Q: The target is H/ACA ribonucleoprotein complex subunit 2-like protein from Arabidopsis thaliana.

Target sequence: MGSDTEAEKSIQKEKKKYAITLAPIAKPLAGKKLQKRTFKLIQKAAGKKCLKRGVKEVVKSIRRGQKGLCVIAGNISPIDVITHLPILCEEAGVPYVYVPSKEDLAQAGATKRPTCCVLVMLKPAKGDLTAEELAKLKTDYEQVSDDIKELATSVI

Starting minibinder: HSSEEEAREKFAARLMTKYMQELIMVMFKEEVTEELLRELERLLRNFAREVGDKLIARVFFELVIEFAKQHDVEEEYIQVVRNVLKEYQ

Predicted structure:
């Protein structure tokens, strides 16, 4: 009588071990549904001038205490990520997520230049949003933020 | 556990990381095409050949399926992984 139960236990043990190896890739990456919601949020934020684009502007804003949601594009490898941005976001309590395509991120952010990161804010650089505009943007913002938090707590 | 076993585990882990990144670039394409499905299968089989261990290949493919489901990957891609996985069960 073969021990299929013992072989299955061995497989599950190895899966747990290697799931830890893959978690840094899996947890920060938006799935296709989250990507769509995130890009829609970015498009809305860009139209209301509530979006910072590019590493220099995003880092500066976060260091100054700007609250927001950071979206990072590029190679999905931890080595190819802009090395200090995830750490900065975690220290500042800024939710962050990766998407695979710089071109898609740029398109969502209403720019033709490939863009490696953006910061979505709930306040424009100049002027104010109406209460109605803020409420609508905040609803989408909070949905995406909650989805990012769920992604961070999942196993692979 | 020996230093040879540790080295094999580190090699497998590095290879899984490399191939997962390549699989993501295929599986996350907006359209599903026969060319992309064939590329996915090629990557899976290359992993299995390179890692040289049927147990580890099975483990990786099961993890890829779980990852793909969690990230809303199209079912056609997941089915390719399932089909290849059958050869390692």
């Amino acid at each position: 009588m073969g021990s299929d139960t013992e072989a299955e236990k061995s497989i599950q043990k190895e899966k747990k071990k290697y799931a830890i190896t893959l978690a840094p890739i899996a947890k920060p990456l938006a799935g296709k549904k989250l990507q769509k919601r995130t890009f829609k949020l970015i498009q809305k934020a860009a139209g209301k001038k509530c979006l910072k684009r590019g590493v220099k502007e995003v880092v500066k804003s976060i260091r100054r205490g700007q609250k927001g949601l950071c979206v990072i594009a590029g190679n999905i490898s931890p080595i190819d990520v802009i090395t200090h941005l995830p750490i900065l976001c975690e220290e500042a309590g800024v939710p962050y997520v990766y998407v695979p395509s710089k071109e898609d991120l740029a398109q969502a952010g209403a720019t033709k230049r490939p863009t490696c990161c953006v910061l979505v804010m709930l306040k424009p650089a100049k002027g104010d949003l109406t209460a109605e505009e803020l409420a609508k943007l905040k609803t989408d913002y909070e949905q995406v933020s909650d989805d990012i938090k769920e992604l961070a707590t999942s196993v692979i | 556990h020996s230093s040879e076993e540790e080295a094999r585990e580190k090699f497998a882990a590095r290879l899984m990381t490399k191939y997962m990144q390549e699989l993501i670039m295929v599986m996350f394409k907006e359209e599903v095409t026969e060319e992309l499905l064939r590329e996915l299968e090629r990557l899976l089989r290359n992993f299995a050949r390179e890692v040289g261990d049927k147990l580890i290949a099975r483990v990786f493919f099961e993890l890829v399926i779980e990852f793909a489901k969690q990230h809303d990957v199209e079912e056609e891609y997941i089915q390719v992984v399932r089909n290849v996985l059958k050869e390692y069960q």

A: All structures and binding outcomes here are computed predictions, not measurements.

Q: The first design mutates binder Met16 to Tyr, Leu63 to Pro and Phe67 to Ile. On the target, Met16 touches Tyr18; Leu63 touches Lys15, Tyr18, Ala19 and Leu22; and Phe67 touches Ala26 and Leu29. What happens?

A: The calculation strongly disfavors it, and no reliable pose emerges. Proline may disrupt the binder's third helix.

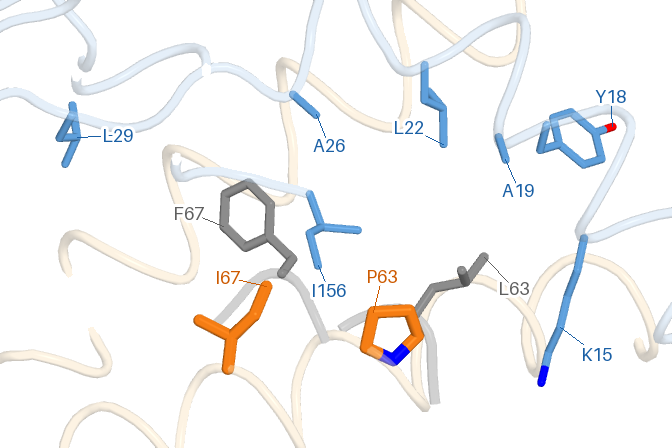
Leu63 to Pro and Phe67 to Ile near target Leu22 and Leu29, with old side chains gray, new ones orange and target residues blue. Only one of the repeated predictions is pictured each time, with dashes for its possible hydrogen bonds; some don't hold up in repeat predictions, and the text doesn't count them.

Q: What about Met16 to Leu, Met20 to Phe and Ile24 to Lys? These first-helix residues cover target Tyr18, Leu22, Ile25 and Leu29.

A: This design is disfavored, and its placement is uncertain. Lysine's charge probably suits the nonpolar patch poorly.

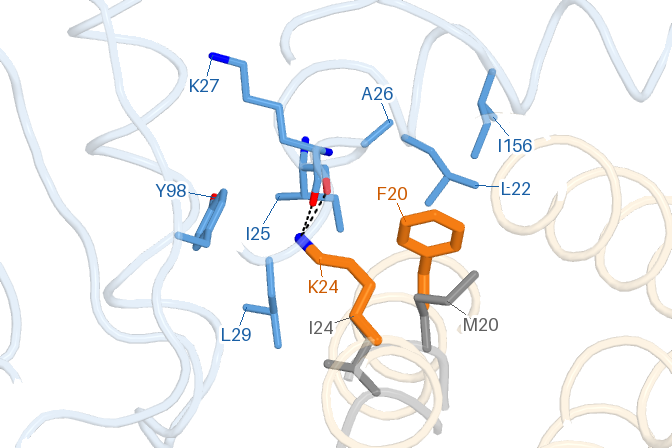
Met20 to Phe and Ile24 to Lys near target Leu22, Ile25 and Leu29.

Q: And Glu62 to Ala, Glu66 to Gln and Asp72 to Pro? Both glutamates form salt bridges with target Lys15, while Asp72 meets target Lys33.

A: It is strongly disfavored, with no dependable pose. Removing three acids likely costs attraction to those lysines.

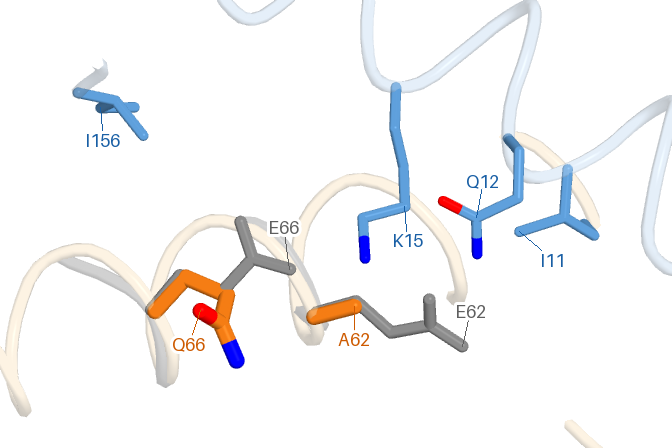
Glu62 to Ala and Glu66 to Gln, overlaid on the earlier pose near target Lys15.

Q: Next come Met20 to Ile, Phe28 to Arg and Val73 to Leu. Met20 touches target Leu22 and Ile25, Phe28 covers target Leu29, Gly31 and Pro100, and loop residue Val73 grazes target Lys32.

A: These are heavily disfavored, leaving the pose unresolved. Arginine may be too polar for the surface phenylalanine covers.

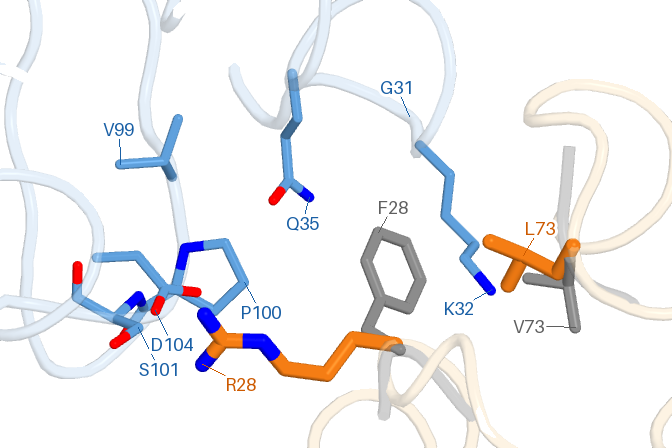
Phe28 to Arg and Val73 to Leu, overlaid on the earlier pose near target Lys32 and Pro100.

Q: How do Ile56 to Leu, Val59 to Gln and Glu74 to Gln fare? On the target, Ile56 touches Tyr18, Val59 touches Glu14 and Lys15, and Glu74 pairs with Lys32.

A: The calculation strongly disfavors them and cannot place the binder reliably. Both packing and charge pairing may suffer. The start remains the running best.

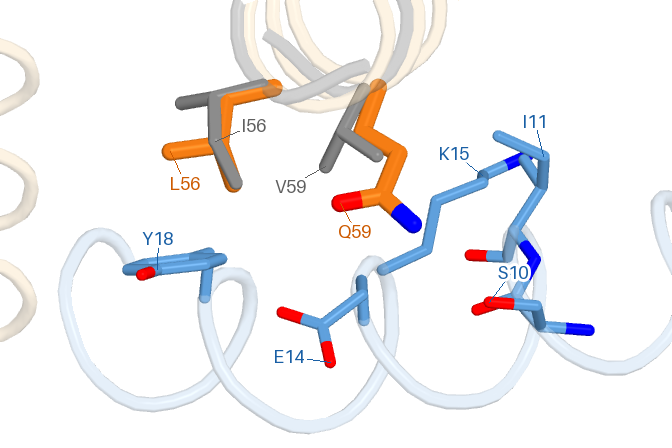
Val59 to Gln and Ile56 to Leu, overlaid on the earlier pose near target Glu14 and Tyr18.

Q: What of Ala13 to Ser, Gln21 to Glu and Leu55 to Met? Ala13 meets target Tyr18 and Thr21, Gln21 meets target Ile25, and Leu55 meets target Ile11.

A: This design is strongly favored and becomes the running best. Ser13 hydrogen-bonds to target Thr21, Glu21 rests against target Ile76, and Met55 spans target Ile11 and Glu14. Binder Met27 gains a backbone hydrogen bond to target Lys32. The added contacts may explain the gain, though no single mutation can be credited.

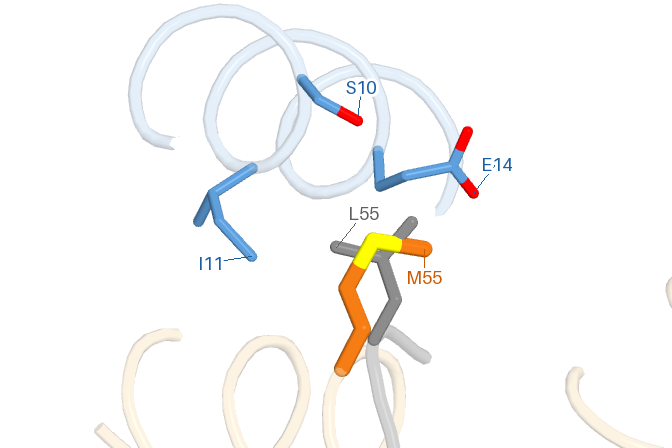
Leu55 to Met near target Ile11 and Glu14.

Q: On that background come Glu6 to Lys, Phe28 to Tyr and Glu30 to Pro. Only Phe28 steadily touches the target, at Leu29, Gly31, Lys32 and Pro100.

A: The calculation favors this, so all three carry forward. Tyr28 keeps those contacts, reaches target Gln35 and hydrogen-bonds to the backbone of target Ala30. That bond may help, as may proline stiffening the binder's loop.

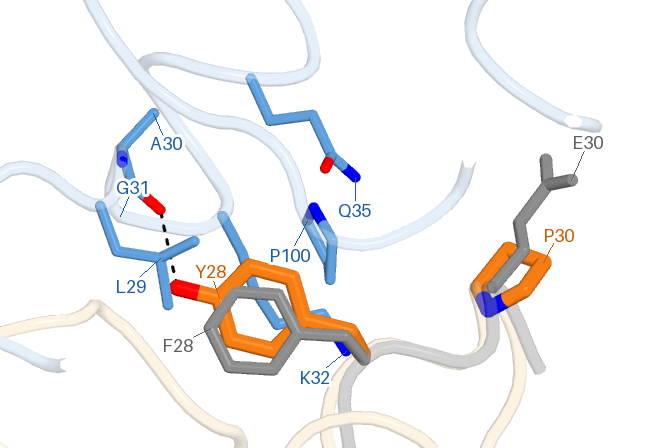
Phe28 to Tyr and Glu30 to Pro near target Ala30 and Gln35.

Q: What about Glu9 to Lys, Glu21 to Ile and Phe67 to Trp? Glu9 pairs with target Lys17, Glu21 touches target Ile76, and Phe67 touches target Ala26 and Leu29.

A: They are strongly disfavored against the running best. Lys9 sits near target Lys17, probably repelling it. Ile21 meets target Ile25 and Ile79, while Trp67 hydrogen-bonds to the backbone of target Ala26 but leaves Leu29.

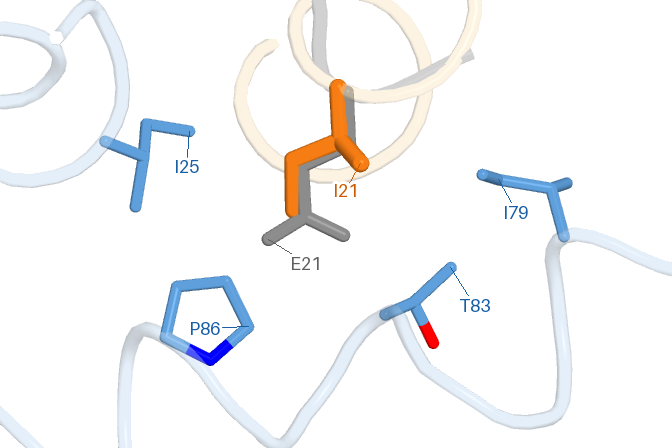
Glu21 to Ile near target Ile25 and Ile79, with the old binder overlaid on the new pose.

Q: And Ser13 to Lys, Tyr28 to Phe and Gln70 to Leu? Ser13 now only brushes target Tyr18 and Thr21, Tyr28 bonds to target Ala30, and Gln70 has no steady partner.

A: The calculation strongly disfavors this set. Lys13 lies against target Tyr18 and Thr21, and Leu70 against target Ser154, but the hydrogen bonds from binder positions 27 and 28 vanish. That fits a useful tyrosine hydroxyl without isolating it.

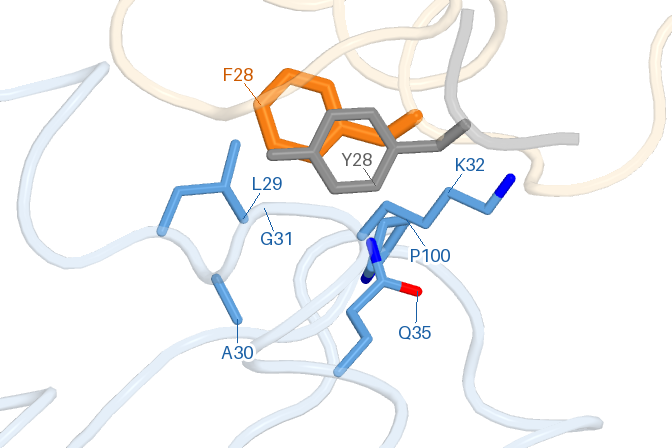
Tyr28 to Phe near target Ala30 and Pro100.

Q: What follows from Glu21 to Ile, Glu62 to Asp and Asp72 to Phe? Their target partners are Ile76, Lys15 and Lys33, respectively.

A: The design is heavily disfavored. The pose shifts, with Ile21 against target Ile25, Thr83, Pro86 and Ile87. Asp62 loses the salt bridge, perhaps being too short, and Phe72 finds no lasting contact.

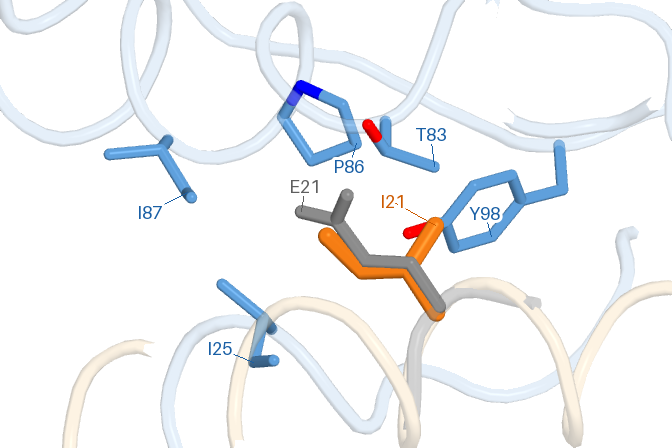
Glu21 to Ile near target Thr83 and Pro86, with the old binder overlaid on the new pose.

Q: Consider Glu9 to Leu, Phe67 to Thr and His71 to Ser. Glu9 pairs with target Lys17; both rings touch target Ala26 and Leu29, where His71 also hydrogen-bonds to the backbone.

A: Strongly disfavored, this design has no trustworthy pose. The smaller side chains probably leave that patch uncovered, and leucine cannot form a salt bridge.

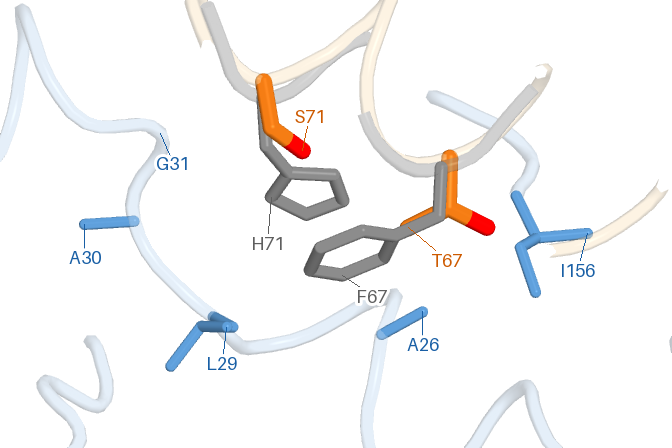
His71 to Ser and Phe67 to Thr, overlaid on the earlier pose near target Ala26 and Leu29.

Q: How about Leu63 to Met, Phe67 to Gln and Asp72 to Gln? Leu63 sits among target Lys15, Tyr18, Ala19 and Leu22, Phe67 against target Ala26 and Leu29, and Asp72 beside target Lys33.

A: The calculation strongly disfavors it, and the binding mode is unclear. Trading an aromatic ring for a polar amide may cost hydrophobic packing.

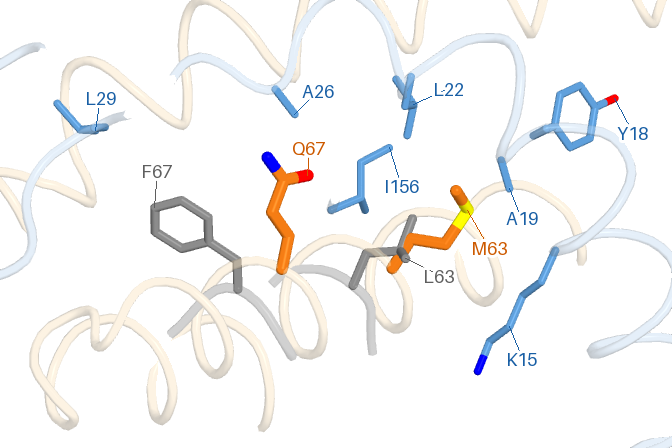
Leu63 to Met and Phe67 to Gln near target Leu22 and Leu29.

Q: And Glu9 to Gln, Val59 to Ala and Glu74 to Asp? The glutamates pair with target Lys17 and Lys32, and Val59 touches target Ile11, Glu14 and Lys15.

A: This is disfavored. Asp74 keeps its salt bridge, but Gln9 merely touches target Lys17, and Ala59 no longer reaches target Ile11. Either loss could matter.

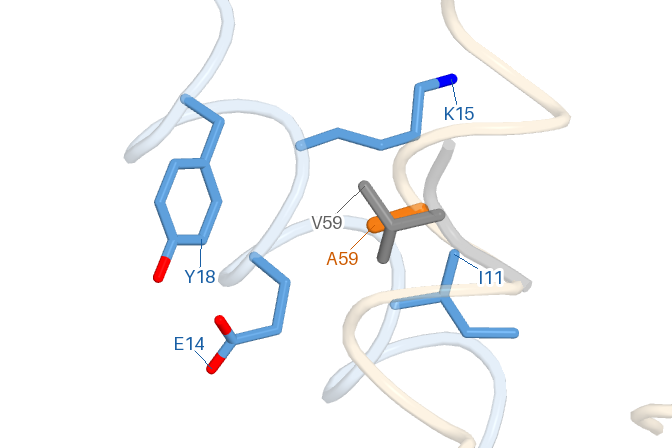
Val59 to Ala near target Ile11, Glu14 and Lys15.

Q: What about Thr17 to Val, Tyr28 to Val and Arg58 to Val? Thr17 touches target Ile25, Tyr28 grips the target loop around Ala30, and Arg58 pairs with target Glu8 and touches Ile11.

A: Together they are strongly disfavored. Val17 retains its contact, but Val28 reaches only target Leu29 and Pro100, and Val58 only target Ile11. The missing hydrogen bond and salt bridge are plausible causes.

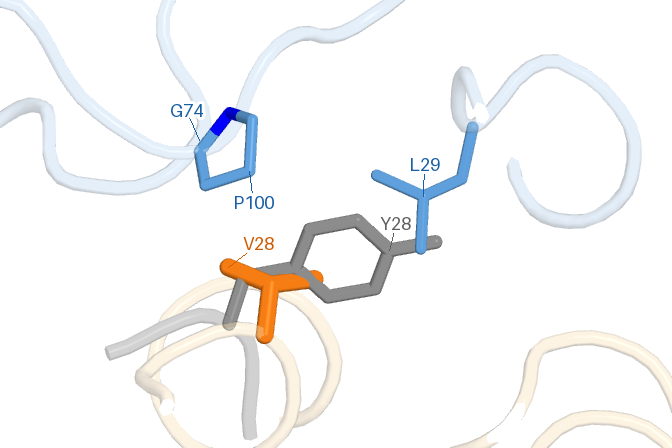
Tyr28 to Val near target Leu29 and Pro100, with the old binder overlaid on the new pose.

Q: Next are Met25 to Ile, Met55 to His and Leu63 to Tyr. Met25 touches target Pro100, Met55 target Ile11 and Glu14, and Leu63 the target helix around Ala19.

A: The calculation heavily disfavors them. Ile25 keeps its contact, but His55 retains only target Glu14 and Tyr63 only target Leu22, while binder Glu66 loses its salt bridge. Tyrosine may be too bulky here.

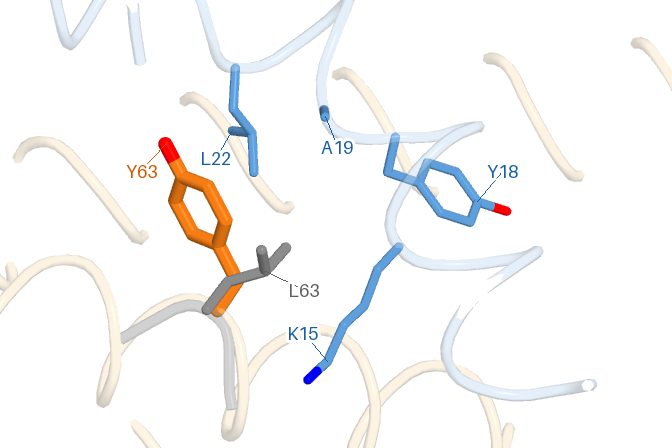
Leu63 to Tyr near target Lys15, Tyr18, Ala19 and Leu22.

Q: And Met20 to Trp, Tyr28 to Glu and Leu63 to Asp? Met20 and Leu63 share target Leu22, while Tyr28's partners include target Leu29 and Pro100.

A: This design is strongly disfavored and cannot be placed with confidence. Burying acids against nonpolar surfaces is probably costly.

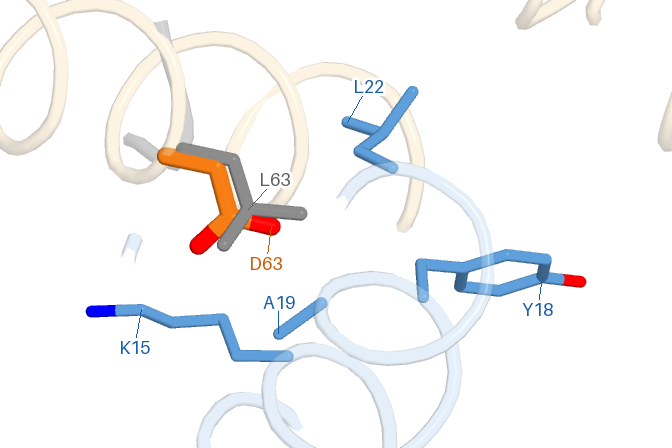
Leu63 to Asp, overlaid on the earlier pose near target Tyr18 and Leu22.

Q: How do Glu9 to Thr, Arg58 to Val and Glu62 to Arg fare? The originals form salt bridges with target Lys17, Glu8 and Lys15, respectively.

A: They are strongly disfavored, with no settled pose. All three complementary charges are gone, and Arg62 may repel target Lys15.

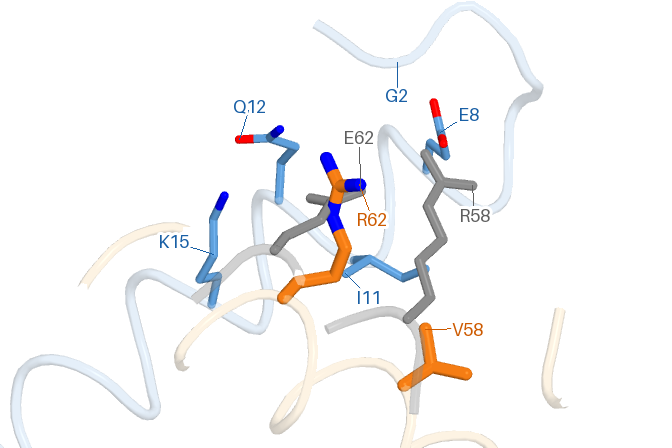
Glu62 to Arg and Arg58 to Val near target Glu8 and Lys15.

Q: What about Met20 to Arg, Met55 to Val and Asp72 to Tyr? Met20 touches target Leu22, Met55 target Ile11 and Glu14, and Asp72 target Lys33.

A: The calculation strongly disfavors this, leaving no reliable contacts to explain why. Arginine beside a nonpolar leucine is one possible cause.

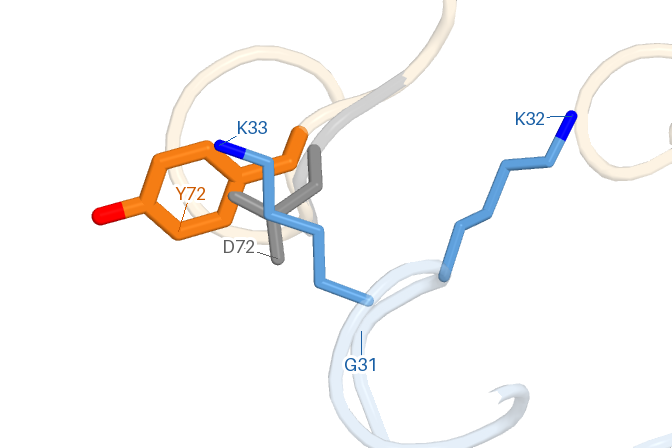
Asp72 to Tyr, overlaid on the earlier pose near target Lys32 and Lys33.

Q: Which design is best overall?

A: The one combining Ala13 to Ser, Gln21 to Glu and Leu55 to Met with Glu6 to Lys, Phe28 to Tyr and Glu30 to Pro. It is strongly favored over the start, with a confidently predicted interface.

Best design: HSSEEKAREKFASRLMTKYMEELIMVMYKPEVTEELLRELERLLRNFAREVGDKMIARVFFELVIEFAKQHDVEEEYIQVVRNVLKEYQ

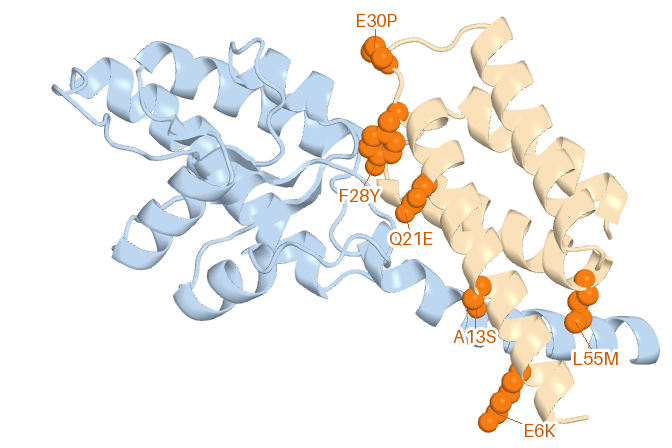
The final complex, with the target pale blue, the binder pale orange and mutated side chains as orange spheres.

Q: What does this target want from a binder?

A: Because mutations come in groups, individual roles are inferred. The predictions favor a nonpolar center, with binder Met16, Met20, Ile24, Leu63 and Phe67 covering target Tyr18, Leu22, Ala26 and Leu29, and binder Met55 and Val59 reaching target Ile11. They also favor rings that both pack and hydrogen-bond to the target backbone, as Tyr28 and His71 do.

Around that center, they favor complementary charges: Glu9 for target Lys17, Glu62 and Glu66 for target Lys15, Arg58 for target Glu8, and acids at 72 and 74 near target Lys33 and Lys32. They disfavor designs that remove or reverse those charges, put charge into the nonpolar center, shrink the rings, or replace Leu63 with proline or a bulky aromatic.